Designing a minibinder against a Rhodobacterales ribonuclease P protein

The target is the protein component of ribonuclease P from Rhodobacterales, and the starting design is a helical minibinder of 70 residues. All complexes described here are predicted, and every effect on binding is computed from them rather than measured.

Target sequence: MTPPGMGGASGMPERSEASPAVSSCLTVLSKRADFLLAARARRQSAPAFTLQARRREEAPGGGIRIGFTCSKKVGNAVARNRAKRRLREIARAELPQHGRPGWDYVLIGRPDATATRPFEALRADLRRALDRLHADAP

Starting design: QEEVEEEIEWGLSYLKEVFEDITPSELRQIERALRSGDLEALREFLKEYPEDMLLYYVVMDVFKKVIKLQ

Modelled complex:
């Protein structure tokens, strides 16, 4: 199996297609208001990212929603997209089993750390952050 | 008045914690603009940040809330 690189093949639209099981459980946040609501809710710091989480009181029920952004205030789009892609990969691996339906999550990447930390360590960080966040009595 | 201070302190703390490369000078610049209600000074600071960046969202959201509380 070829290790996943940036986007597989250049110019390919394959990134827009998700597996049916993962897609049916995860919706991607895009609205500023949703990011702002998560920013004011709970958060957990990890070595390579910050996790934010919010229970949707206004629309209880529904699946898991996930947003991706970066903490670096200035930088090129390539670096930001690389970090977001790695965060998307760990979210797909961990949120179906360790996230909660009816919750919004936001992963905020950090300069260099998101890009360089080994993938399995990054996954374990997210699992640990989810455990801590939800143990704080929602 | 107390709500204004709480909002400003939340915003500055969030920026410092989440954006590890933000400087104390930048935080002071943001704080001054927030306390004086100076939208133009804030927009000058934010010119280098795309409107779709989290920092931009948060700073403008804090500003709007501070103005509303006054």
């Amino acid at each position: 199996m070829t290790p996943p690189g940036m986007g597989g093949a250049s110019g390919m639209p394959e990134r827009s297609e998700a597996s049916p099981a993962v897609s049916s459980c995860l919706t991607v946040l895009s609205k500023r208001a949703d990011f702002l609501l998560a920013a004011r809710a709970r958060r957990q710091s990890a070595p390579a990212f910050t996790l934010q989480a919010r229970r949707r009181e206004e629309a209880p029920g529904g699946g898991i929603r996930i947003g991706f952004t970066c903490s670096k205030k200035v930088g090129n789009a390539v670096a930001r997209n690389r970090a977001k892609r790695r965060l998307r990969e760990i979210a797909r691996a961990e949120l179906p089993q360790h996230g909660r339906p009816g919750w919004d999550y936001v992963l905020i990447g950090r300069p260099d750390a998101t890009a360089t930390r080994p993938f399995e360590a990054l996954r374990a960080d997210l699992r640990r952050a989810l455990d801590r966040l939800h143990a704080d009595a929602p | 008045q107390e709500e204004v201070e709480e909002e400003i302190e939340w915003g500055l703390s969030y920026l410092k914690e989440v954006f590890e490369d933000i400087t104390p000078s930048e935080l002071r610049q943001i704080e001054r603009a927030l306390r004086s209600g100076d939208l133009e000074a804030l927009r000058e600071f934010l010119k280098e940040y795309p409107e779709d960046m989290l920092l931009y969202y948060v700073v403008m959201d804090v500003f709007k809330k501070v103005i509303k509380l006054q």

The binder sits on the target mainly through helices 1 and 4. From helix 1, W10, Y14 and V18 lie against target R40, A39 and I108 respectively, and Y14 hydrogen-bonds to target Q52. From helix 4, L54 touches target T69 and I108, while Y57 covers target R32, F35 and L36. Salt bridges join binder E7 and D61 to target R40, binder E17 to target R43, binder E20 to target R110, and binder E26 to target K73.

Step 1. Variant F19S/Y57D/D61Q is predicted to be strongly affinity-lowering. No reliable complex emerges, so only the old contacts can be read: F19 against target S71, Y57 over target R32, F35 and L36, and D61 paired with target R40. Losing aromatic surface and a salt bridge together is probably costly, though the blame cannot be divided.

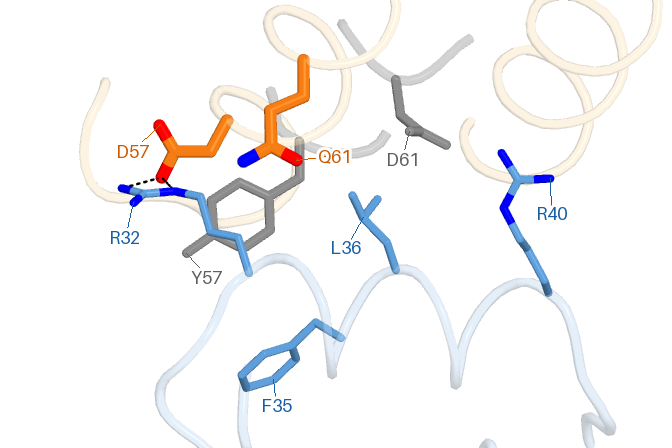
Y57D and D61Q near target R32, F35, L36 and R40, with old side chains gray, new ones orange and target residues blue. The close-ups each come from a single predicted structure, whose polar contacts are dashed; only those that persist from model to model count as bonds in the text.

Step 2. If you make E7K/E26Q, predicted binding goes down sharply, and the binder finds no dependable pose. E7 pairs with target R40 and E26 with target K73 in the working design. Lysine would face a like charge, and glutamine is neutral, so both mutations plausibly weaken attraction to this basic surface.

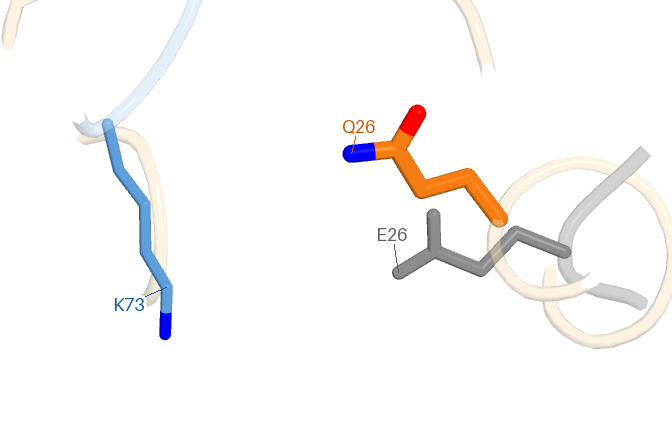
E26Q beside target K73.

Step 3. Introducing V18A/V58I greatly lowers modelled affinity. Valine 18 rests on target I108, which alanine only grazes. I58 gains contact with target L36, and binder D21 and E48 form backbone hydrogen bonds with target K73 and K72, without rescuing the variant. A hollow at position 18 is a likely cause, although the larger I58 could also contribute.

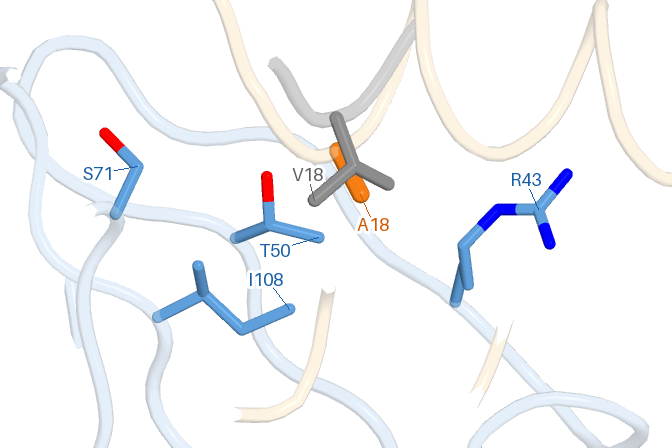
V18A among target R43, T50, S71 and I108.

Step 4. Y14W is predicted to be affinity-lowering. Tryptophan keeps the contact with target A39 and the hydrogen bond to target Q52, but leans on target R43 instead of packing against Q52. Binder E26 and Y49 lose target K73, and binder Y57 loses target F35, suggesting that the bigger ring shifts the whole binder.

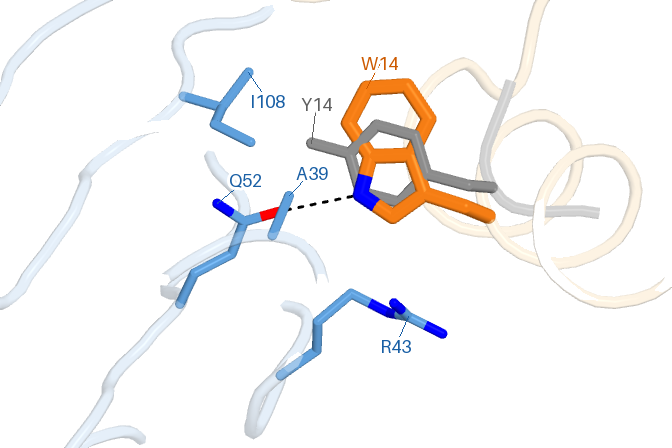
Y14W with target A39, R43, Q52 and I108.

Step 5. With D21A, predicted binding goes up. The aspartate only skims target S71, K72 and K73, whereas alanine settles against K73. Binder Y49 and D52 now engage target K72, and binder E51 pairs with target R80, although the bridge from binder E20 to target R110 lapses. Removing a poorly placed carboxylate may let the binder's loops seat better. This variant becomes the working design.

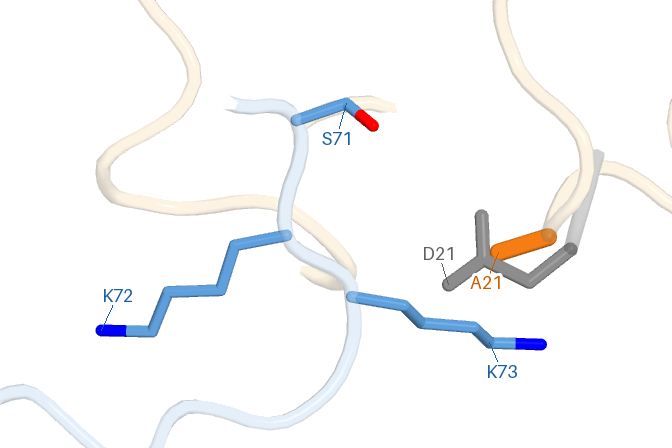
D21A next to target S71, K72 and K73.

Step 6. Introducing V18I leaves modelled affinity about the same. Isoleucine retains target I108 and also reaches target T50, and binder E20 regains its bridge to target R110. The site apparently has room for another carbon without rewarding it, and valine stays.

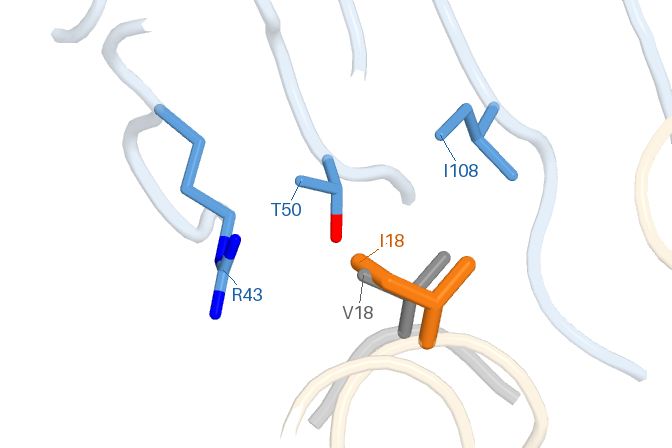
V18I with target R43, T50 and I108.

Step 7. Variant S13Q/E17Y/Y49Q is predicted to be strongly affinity-lowering. Y17 lies against target R43 and hydrogen-bonds to the backbone of target S45, but cannot replace glutamate's salt bridge to R43. Q49 gives up the tyrosine's packing on target K72 and K73, and Q13 finds no lasting partner. The lost charge and the lost ring are both plausible causes.

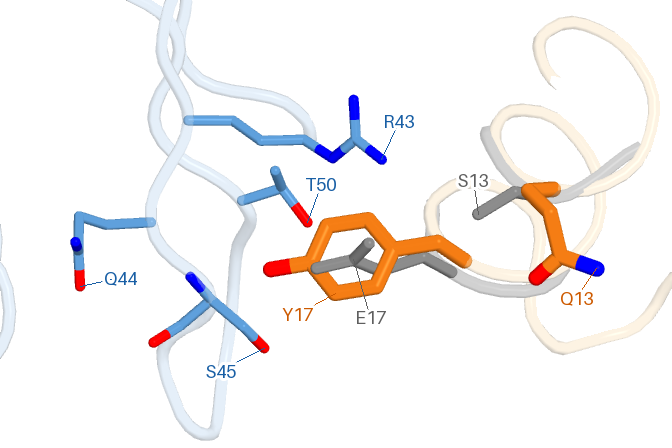
E17Y and S13Q near target R43, Q44, S45 and T50.

Step 8. If you make E7W/D52L, expected binding drops steeply, with no trustworthy pose. The mutations remove E7's bridge to target R40 and D52's hydrogen bond to the backbone of target K72. Hydrophobic side chains can supply neither interaction, which may explain the failure.

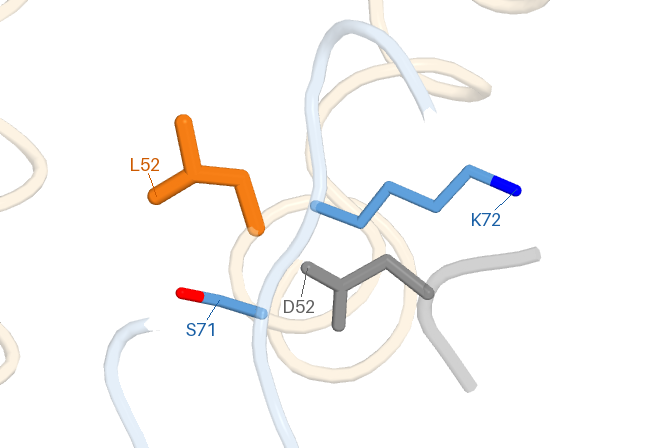
D52L by target S71 and K72, with the variant laid onto the earlier design's pose.

Step 9. Introducing E26Y lowers predicted affinity. Glutamate pairs with target K73, while tyrosine makes no persistent contact. Binder E51 also loses target R80, though binder E20 recovers target R110. This single change suggests that an acid at position 26 helps hold this design in place.

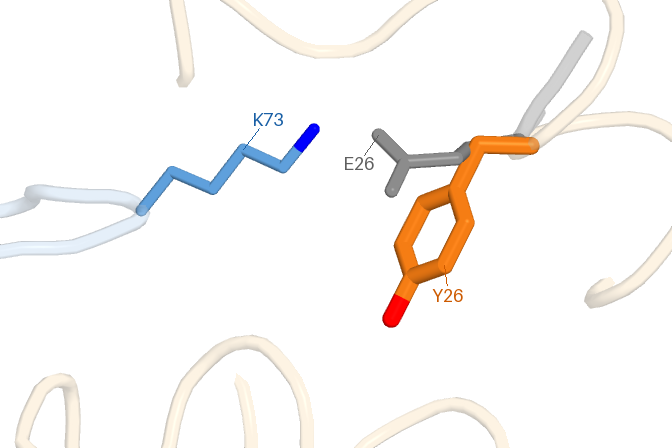
E26Y beside target K73.

Step 10. E17Q/D61W is predicted to be strongly affinity-lowering, and its pose is unresolved. In the working design, E17 pairs with target R43, and D61 pairs with target R40 while touching target L36. Both charges disappear, and tryptophan may also crowd the space beside L36.

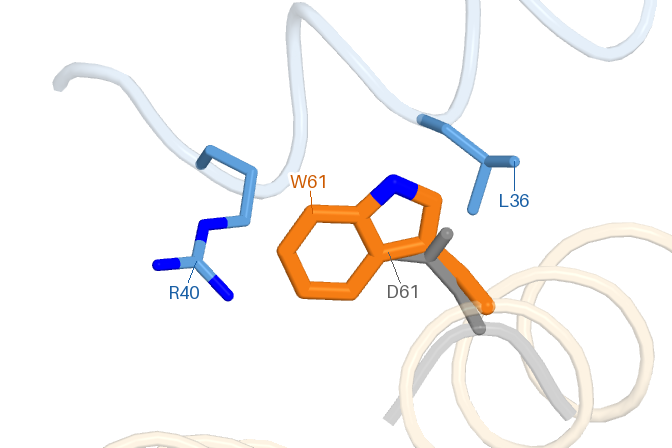
D61W near target L36 and R40.

Step 11. With E20P, predicted binding stays put. Proline leans on target R110 just as glutamate does, while binder Y49 and D52 lose contacts with target K72. The E20 salt bridge is already absent from the working design, which may be why the charge is dispensable. Glutamate is kept.

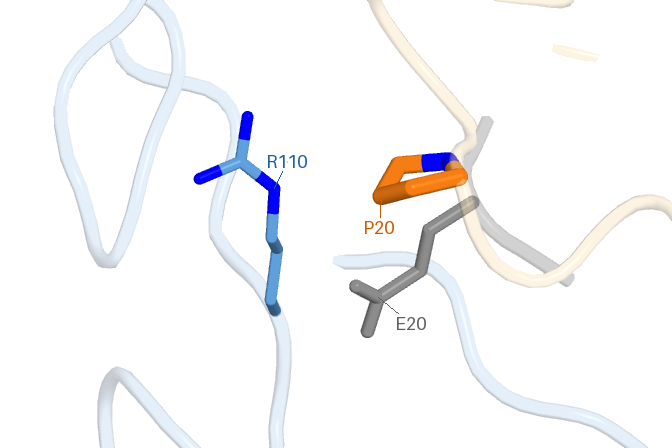
E20P against target R110.

Step 12. Introducing D52S lowers modelled affinity. Aspartate touches target S71 and hydrogen-bonds to the backbone of target K72, but serine hardly reaches either. Binder E26 also loses target K73, while binder E20 regains target R110. Serine is probably too short to anchor this loop.

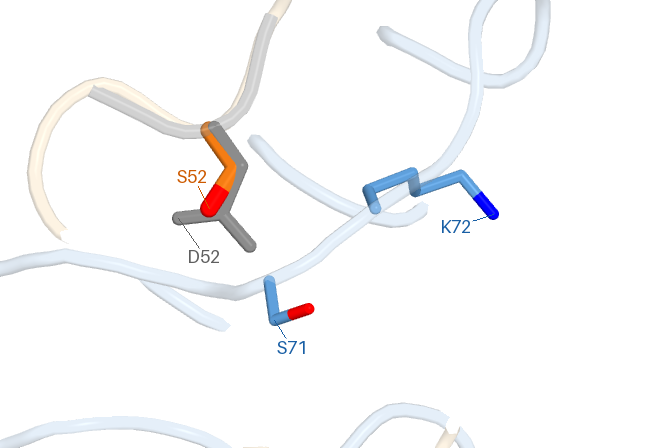
D52S by target S71 and K72.

Step 13. Variant E17A/E48K/V62E is predicted to be strongly affinity-lowering and yields no credible complex. Alanine removes the bridge to target R43, and K48 puts positive charge near target K73. V62 only brushes target R40, so the effect of an acid there is unclear, and none of these mutations is tested alone.

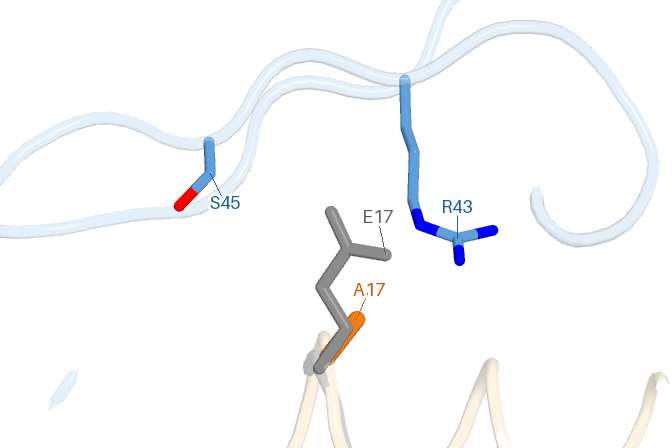
E17A near target R43 and S45, with the variant laid onto the earlier design's pose.

Step 14. If you make A21E/Y56E/K65R, predicted binding goes up. E21 keeps the contact with target K73 and adds a hydrogen bond to target S71, perhaps reaching where the original aspartate could not. E56 pairs with target R32, replacing a tyrosine that had no stable partner. R65, like the lysine, sits against the similarly charged target R40. Binder Y49 loses target K72 and binder E51 loses target R80. The new polar contacts plausibly outweigh these losses, and all three mutations enter the working design.

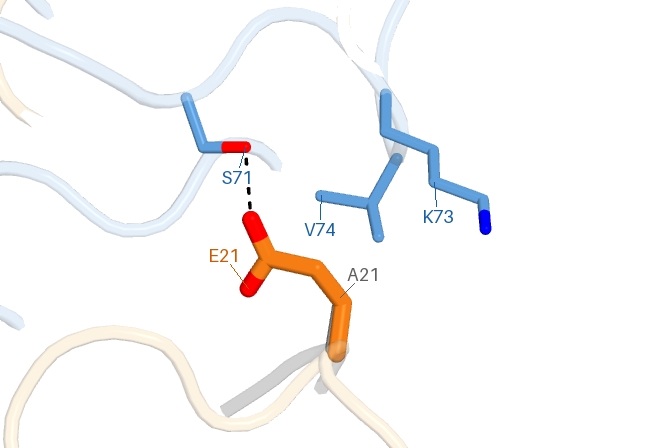
A21E with target S71, K73 and V74.

Step 15. Introducing E21D/M53W lowers predicted affinity. The shorter D21 still touches target K73 but loses the hydrogen bond to target S71. W53 gains contact with target R32 and F35, yet binder E56 loses R32, binder L54 loses target T69, and binder E51 loses its bridge to target K72. The indole may be displacing useful neighbours, and aspartate may again suit position 21 poorly.

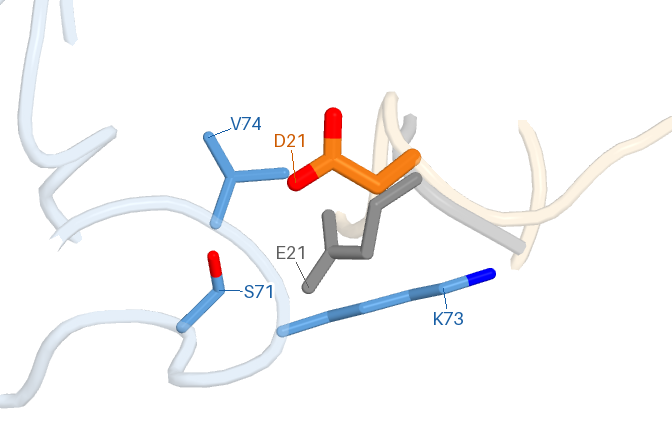
E21D with target S71, K73 and V74.

Step 16. Variant E17D/D52N is predicted to be affinity-enhancing. D17 preserves the bridge to target R43 and now also packs against it. N52 keeps the hydrogen bond that D52 makes to target S71 in the working design, and binder E51 switches from target K72 to R80. These conservative changes may refine the fit, though their shares are unknown. Both are carried forward.

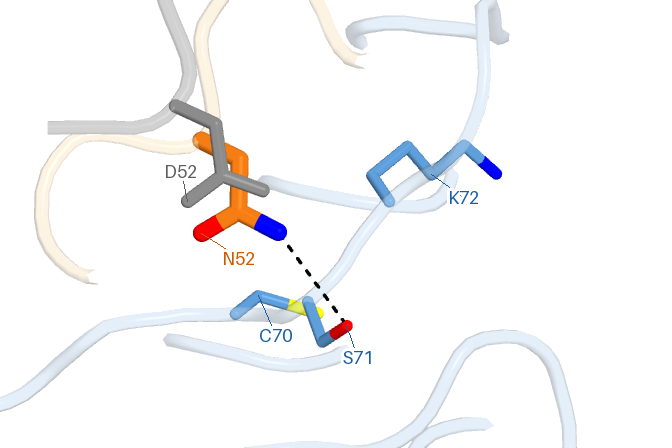
D52N by target C70, S71 and K72.

Step 17. With Y14E/E48M/V62G, expected binding falls a long way, and no pose can be trusted. Y14 had covered target A39 and hydrogen-bonded to target Q52, whereas E48 and V62 were peripheral. Losing the ring is a likely cause, and glycine may also destabilize helix 4.

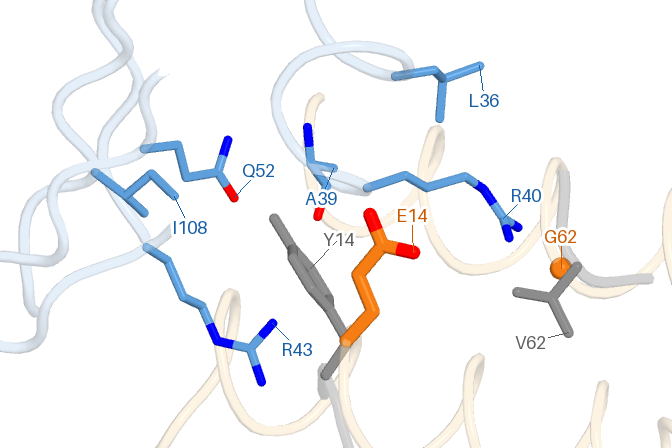
Y14E and V62G near target L36, A39, R40, R43, Q52 and I108, with the variant laid onto the earlier design's pose.

The best design is that of step 16, which differs from the start by E17D/D21E/D52N/Y56E/K65R. Its interface is modelled with confidence, and its predicted binding is far better than that of the starting design.

Final design: QEEVEEEIEWGLSYLKDVFEEITPSELRQIERALRSGDLEALREFLKEYPENMLLEYVVMDVFKRVIKLQ

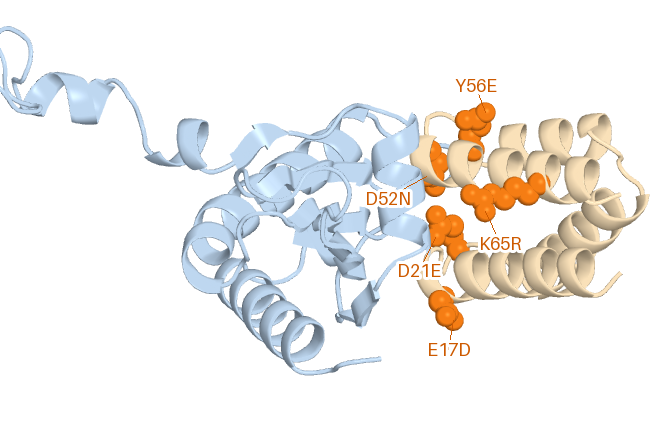
The final complex, with the target pale blue, the binder pale orange, and side chains that differ from the start as orange spheres.

The predictions favor a binder that surrounds a hydrophobic patch with acids facing the target's arginines. Binder Y14, V18, L54 and Y57 cover the patch around target F35, L36, A39 and I108, while binder F19 and Y49 rest on target S71 and K73. Position 14 does best with tyrosine, and position 18 accepts valine or isoleucine. The acids are binder E7 and D61 for target R40, D17 for R43, E56 for R32 and E51 for R80, with support coming from contacts and combined mutations. Binder E26 also looks worth keeping, although its bridge is absent from the final model.

Near target S71, the models favor polar side chains with the right reach: glutamate at binder position 21, and asparagine or aspartate at 52. Charge alone is not enough, since alanine outperforms aspartate at 21, and position 20 tolerates proline. The predictions argue against tryptophan at 14 and serine at 52 and, less directly, against shrinking the hydrophobic anchors, adding bulk at 53, or neutralizing or reversing the acids that face target R40 and R43.